# Fitting a helical minibinder to a SnoaL-like protein

This site on a SnoaL-like domain-containing protein from Actinomycetes posed a mixed chemical problem. Aromatic and aliphatic side chains lay across a sheet and an adjoining helix, among backbone polar groups and charges of both signs. A binder had to cover nonpolar surface while leaving polar groups with partners or access to water.

Target sequence: MTTTATPVLARWFEYMDSDDPDRVLTMITDDFVMSVQFSRGGGASTEFVGDRAALIGYLAQREKSTLVHHLDAGAVVDGHELVLGRTTRDGAFEASFNASAQVDADGRVRRLLIARTPELSFAR

Starting minibinder, 81 residues: DDDASFSFPGRVLTFEGLLALVRQYAAAEPGSEESAYAFMNLYSYVRRLLRRAAGTLSPEQRAEAERLLREMDASMERKRR

Predicted complex (target, then binder):
């Protein structure tokens, strides 16, 4: 049921994990902006910000890997999709993340926030 | 114009800030997600610096920022062919 709660973010990560991640460019508004915060633990973190043109740069630099995004729980509140997820690499836990997407009336993402940390797992 | 979307709110755009982001990108492991995001961030910053704060740069600093942007554009072209 949680995967049906956030269909836009589910498709975003499906595309990102695929052999053709450029398809995410079909899912964004003209004024799209995203922010990704990477926690390295111990209070250290880095923020990476980009618009549509910069996302094209991200996609051009990105290399295919064994990284997989798993959406563990989700909700939709007031036109925003909210996700608790985790990543695995070679099948092993890498990080937990939150993702929040502001979705417009046409189902496209206007704003995307991702925060990621390797320091906390929600697995039982 | 089409560049209204990126933000470093509350931050003054400077050549020193650009150099810090160059070092951040250079320190990231090549091929990693972090490296790709660092490229994105740097590309956003240099475009904004040249568009909105070029008057604060020396001629040498401006030339270096423009060279970096050209190199980043070329890198994107090679990868997307």
């Amino acid at each position: 049921m949680t995967t049906t709660a956030t269909p836009v973010l589910a498709r975003w990560f499906e595309y990102m994990d695929s052999d053709d991640p450029d398809r995410v460019l079909t899912m964004i508004t003209d004024d799209f902006v995203m922010s990704v915060q990477f926690s390295r633990g111990g209070g250290a973190s880095t923020e990476f910000v980009g618009d549509r043109a910069a996302l094209i740069g991200y996609l051009a630099q990105r290399e295919k890997s064994t990284l997989v995004h798993h959406l563990d729980a989700g909700a939709v509140v007031d036109g925003h999709e909210l996700v608790l997820g985790r990543t695995t690499r070679d099948g092993a836990f890498e990080a937990s993340f939150n993702a929040s997407a502001q979705v417009d009336a046409d189902g496209r993402v206007r704003r995307l926030l991702i925060a990621r940390t390797p320091e906390l797992s929600f697995a039982r | 114009d089409d560049d209204a979307s990126f933000s470093f709110p509350g931050r003054v755009l400077t050549f020193e800030g650009l150099l810090a982001l160059v070092r951040q990108y250079a320190a990231a492991e090549p091929g990693s997600e972090e490296s790709a995001y660092a490229f994105m961030n740097l590309y956003s910053y240099v475009r904004r610096l040249l568009r909105r704060a070029a008057g604060t740069l020396s001629p040498e600093q401006r030339a270096e920022a423009e060279r970096l942007l050209r190199e980043m554009d070329a890198s994107m072209e090679r990868k997307r062919r």

All structures were computed, and each mutation's effect was deduced from how a predictive model rated the interface, without any measurement.

Initially, binder helix 2 lay across target F48 and Y58, while helix 3 met the target helix around G57 and A60. Each mutant was built from and compared with the reference, meaning the best design up to that point.

## Helices 2 and 3 against the target

A38F ranked lower than the starting design. The alanine had touched target F48, and the ring also reached target T46, but binder E34 lost its packing against target F38 and F48. The added bulk may have displaced a useful neighbour.

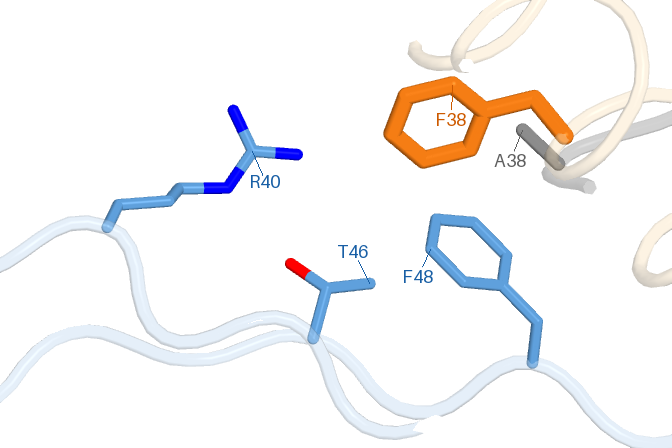
A38F beside target R40, T46 and F48, with the old side chain gray, the new one orange and target residues blue. Only one of the repeated predictions is pictured each time, with dashes for its possible hydrogen bonds; only those that persist from model to model count as bonds in the text.

M76R with K79R was predicted to be severely damaging. Binder M76 had covered target I56, G57 and A60, and K79 had touched A60; the mutant could not be placed reliably. A charge at position 76 plausibly suited that nonpolar patch poorly, although neither mutation was isolated.

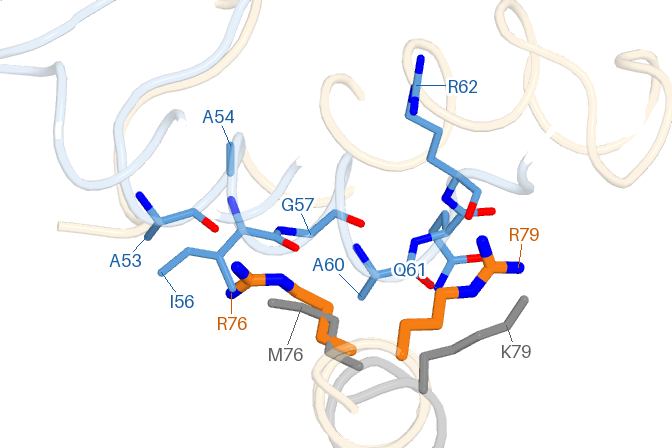
M76R and K79R, laid onto the earlier pose, near target I56, G57 and A60.

Predicted affinity fell with A36N and M40F. The asparagine gave up target Q61 and hydrogen-bonded to the target E63 backbone. The phenylalanine lost methionine's contacts with target M34, V49 and G50 and met G57 and Q61 instead. The binder shifted, suggesting that the pair fitted the original arrangement poorly.

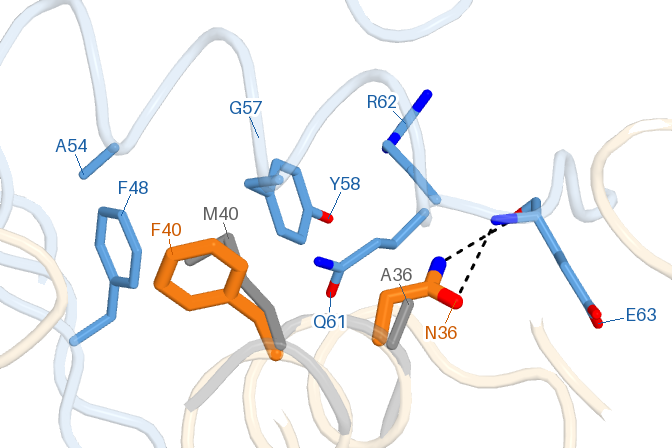
A36N and M40F near target F48, Y58 and E63, with the old binder laid onto the new pose.

Y37V made the modelled interaction much weaker. The tyrosine had rested against target V36, F48 and Y58, and with valine no dependable binding mode emerged. A short, branched side chain probably could not span this largely aromatic cluster.

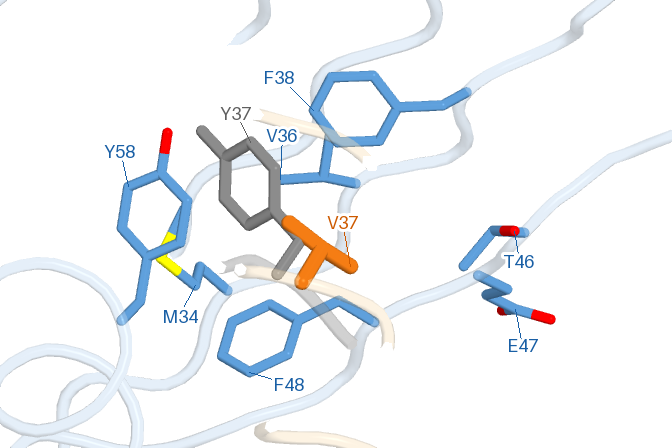
Y37V among target V36, F48 and Y58.

S5V with N41F ranked far lower. Binder S5 had only grazed the target, whereas N41 had touched target F48 and hydrogen-bonded to the V49 backbone. Phenylalanine cannot supply that bond, which may explain the mutant's uncertain placement, though S5V could have contributed.

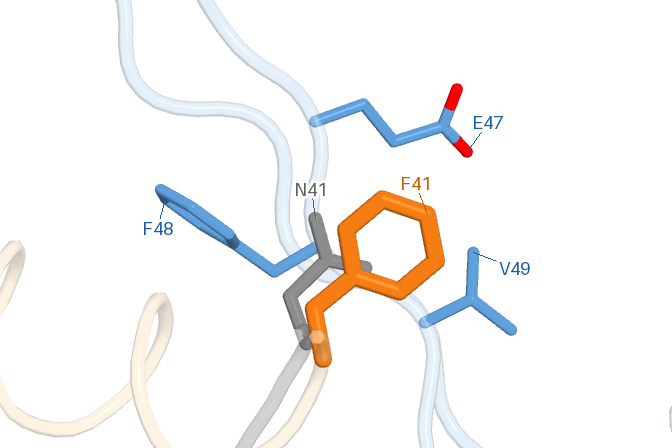
N41F beside target E47, F48 and V49.

## The N-terminal loop and the rim

S7P with L19Q was predicted to be beneficial, and this mutant became the reference. Serine had only brushed target V49, while proline settled against V49 and D51, perhaps also stiffening the loop. Position 19 made no lasting target contact in either form, and binder Y25 lost its hydrogen bond to target Q61. The gain could be assigned only to the pair.

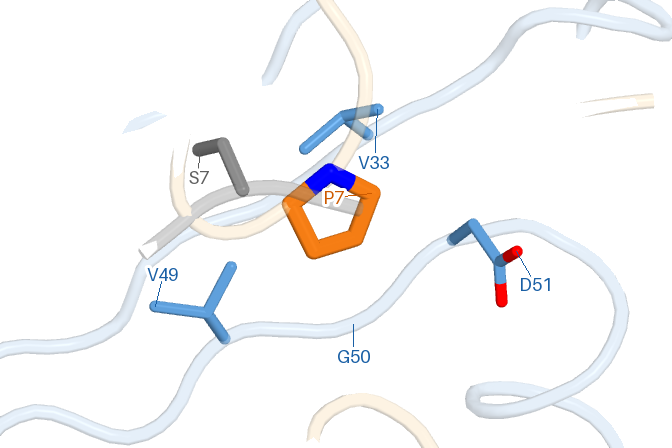
S7P near target V49, G50 and D51.

K79W ranked below this new reference. Tryptophan kept lysine's contacts with target A60 and Q61 and added G57. Binder S44 gained a hydrogen bond, but E33 lost its salt bridge to target R62 and S75 its hydrogen bond to target Q61. Those losses apparently outweighed the gains.

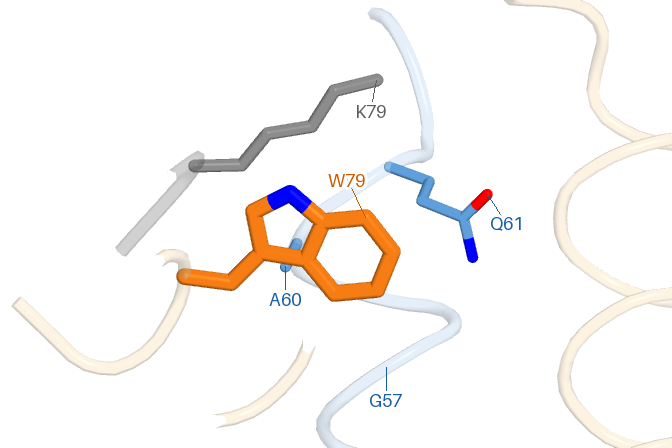
K79W against target G57, A60 and Q61.

Predicted affinity fell sharply with Q24T and R47N. Binder Q24 had leaned on target T46 and F48, and R47 had formed a salt bridge with target D51. The mutant had no reliable pose; shorter reach at either position, or the missing charge, could have been responsible.

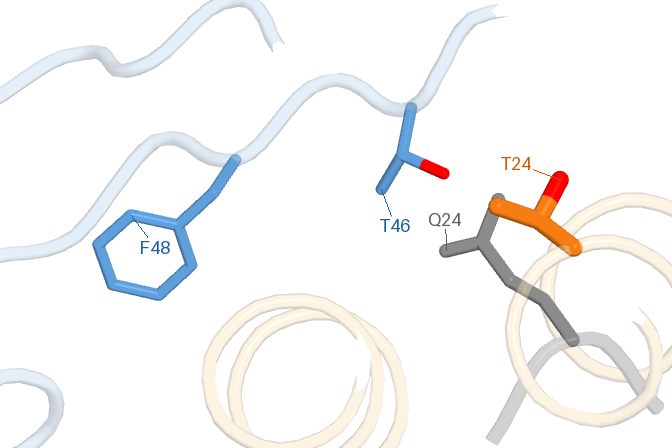
Q24T beside target T46 and F48.

## The central helix and its surroundings

M40F with K79R was predicted to be strongly deleterious. The ring retained most of methionine's partners but exchanged target F48 for L55, while arginine touched target A60 and Q61 as lysine had. Binder P7, E33 and Y43 each lost some packing, hinting at a disturbance that spread across the interface.

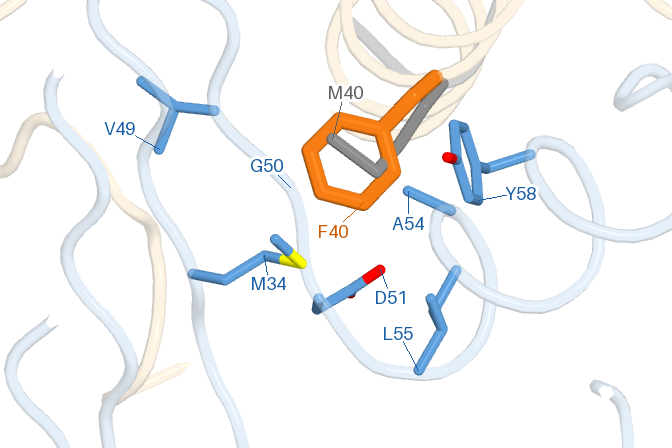
M40F among target M34, A54, L55 and Y58.

S5K with A36W ranked far below the reference. Binder S5 had been peripheral, but A36 had nestled against target Y58, Q61 and R62. The mutant could not be confidently positioned. Tryptophan probably overfilled that space, although lysine near target R111 may also have been unfavorable.

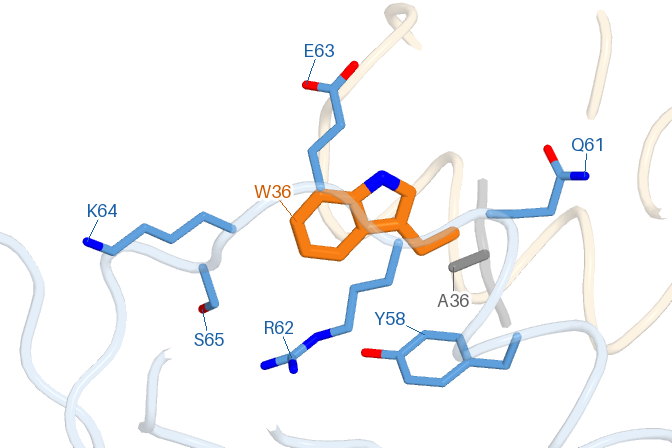
A36W beside target Y58, Q61 and R62.

With Y37F and S44A, the modelled interaction became much weaker. The ring still met target V36, F48 and Y58, while alanine lost serine's hydrogen bond to the target V49 backbone. The binder shifted, and its loop lost contacts with target V49 and D51. These changes did not establish why the penalty was so large.

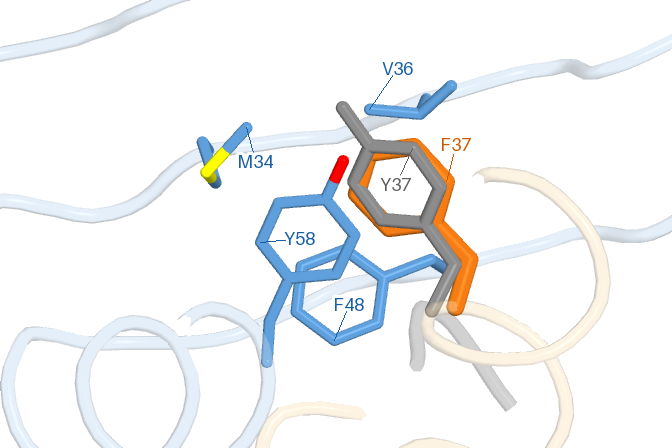
Y37F among target M34, V36, F48 and Y58.

M40V with N41V was predicted to be highly damaging. Methionine had bridged the target's sheet and helix, from M34 and F48 to A54 and Y58, and asparagine had bonded to the target V49 backbone. Valines offer neither that reach nor a polar tip, a likely reason why no convincing complex formed.

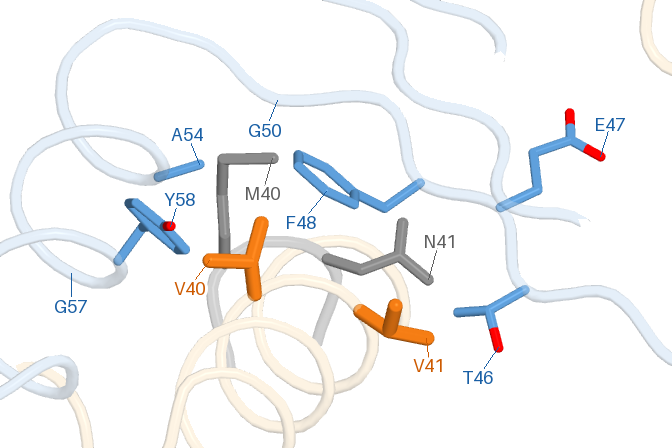
M40V and N41V near target F48, G50, A54 and Y58.

P7N with K79L lowered predicted affinity steeply. The pair replaced the proline on target V49 and D51 and the lysine on target A60 and Q61. The resulting pose was too uncertain to interpret, so either replacement could have mattered.

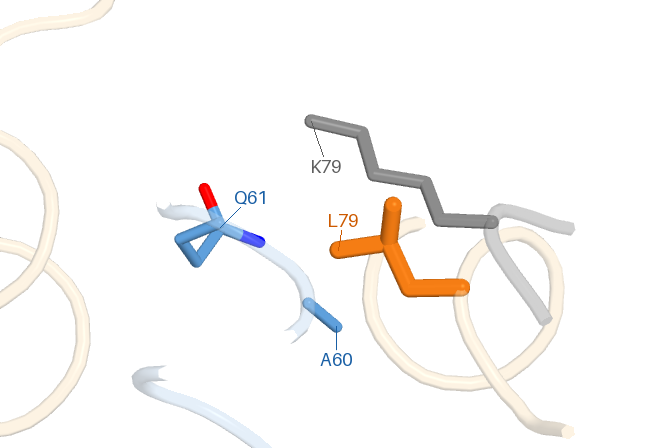
K79L beside target A60 and Q61.

S44A with M76I ranked higher, and both were carried into the reference. Alanine gave up the bond to the target V49 backbone, so that bond was dispensable here. Isoleucine covered target G57 and A60, where methionine had covered I56 and G57. Binder Y37 also gained target F38 and binder R80 gained target A60, suggesting a better overall fit for the pair.

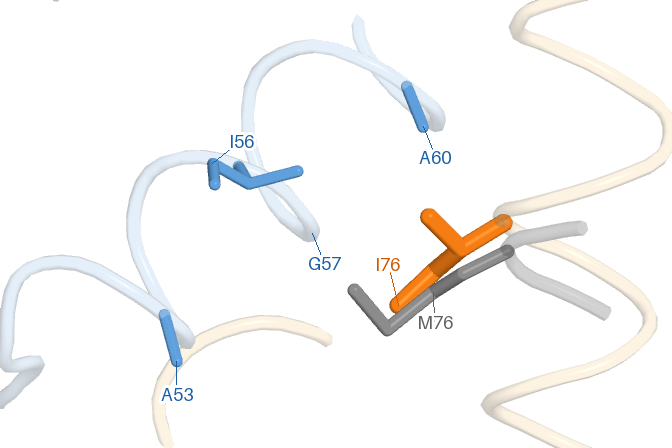
M76I near target I56, G57 and A60.

## The aromatic cluster

Y37F alone was predicted to be neutral, and the reference kept tyrosine. Both rings contacted target V36, F38, F48 and Y58. Set beside the valine result, this implied that the ring mattered and the hydroxyl was expendable. It also recreated the earlier Y37F and S44A combination, now with I76 and without the penalty, illustrating how outcomes depended on background.

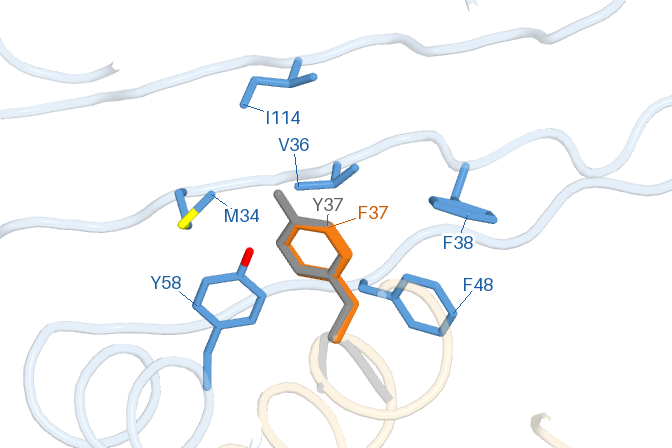
Y37F among target V36, F38, F48 and Y58.

Y37F with E64Y ranked about level with the reference and was not retained. The ring at 37 kept target V36, F48 and Y58, though not F38. Binder position 64 had no persistent target partner before or after, consistent with the lack of effect.

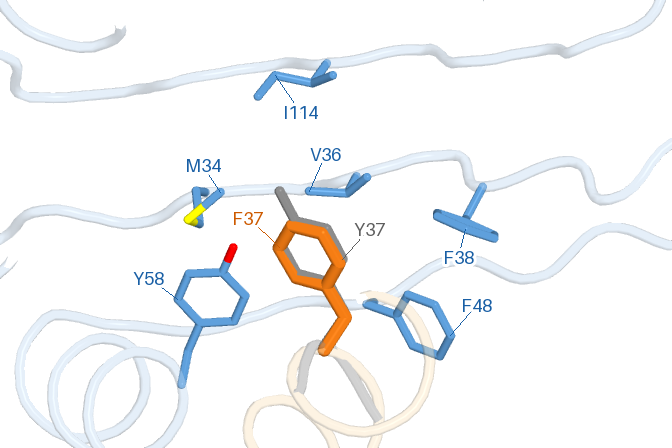
Y37F near target V36, F48 and Y58.

## The edges of the interface

Predicted affinity rose with F6D, which joined the reference. Phenylalanine had lain against target D51, whereas aspartate only skimmed target V33. Binder R48 gained a salt bridge to D51, although binder E34 lost packing against target R40. Removing the ring may have opened the target carboxylate to a better, charged partner.

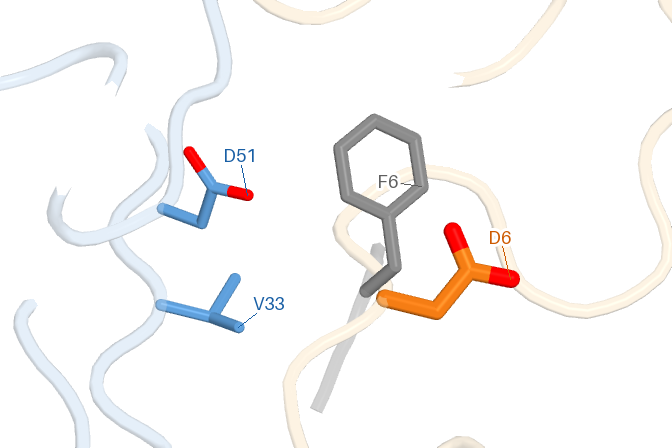
F6D near target V33 and D51.

I76V was predicted to be tolerated, with no clear gain, so isoleucine stayed. Valine held target A60 but lost G57, which binder Y43 picked up in place of target A54. That adjustment may have compensated for the smaller side chain.

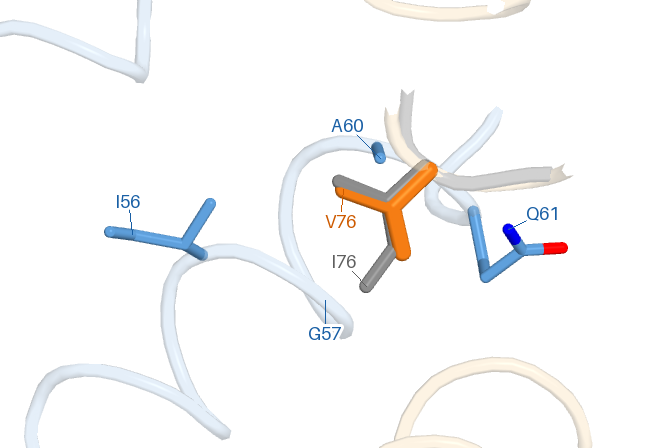
I76V beside target I56, G57 and A60.

## What the target asked of a binder

The best design carried F6D, S7P, L19Q, S44A and M76I. It ranked far above the start and had a confidently predicted interface.

Final sequence: DDDASDPFPGRVLTFEGLQALVRQYAAAEPGSEESAYAFMNLYAYVRRLLRRAAGTLSPEQRAEAERLLREMDASIERKRR

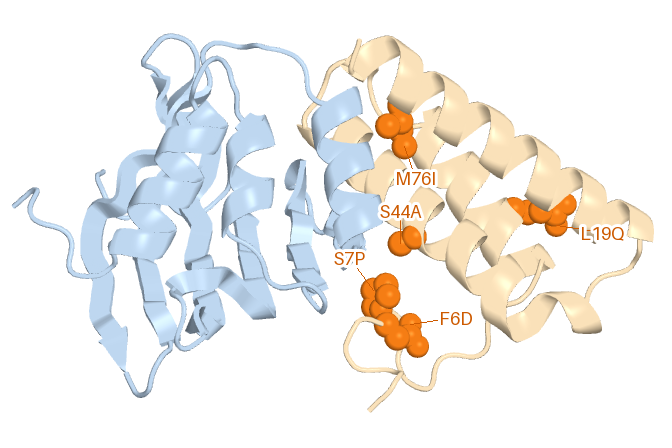
The final complex, with the target pale blue, the binder pale orange and side chains that differ from the start as orange spheres.

The predictions favored an interface built on binder helix 2. At its centre were an aromatic ring at 37, against target V36, F38, F48 and Y58, and a flexible methionine at 40, between sheet and helix. A small alanine at 36 and an asparagine at 41, bonded to the target backbone, completed the core, although positions 36, 40 and 41 were tested only in double mutants.

Around that core, the favored binder had proline at 7, aspartate rather than phenylalanine at 6, and isoleucine or valine at 76. Its charges complemented the rim: binder E33 and E34 paired with target R62 and R40, binder R47 and R48 with target D51, and binder R80 with target D22.

The predictions argued against shrinking binder position 37 to valine or adding bulky rings at 38 and 79. With less certainty about individual causes, they also disfavored rings at 36, 40 and 41, valines at 40 and 41, a charge at 76, and loss of the arginine at 47.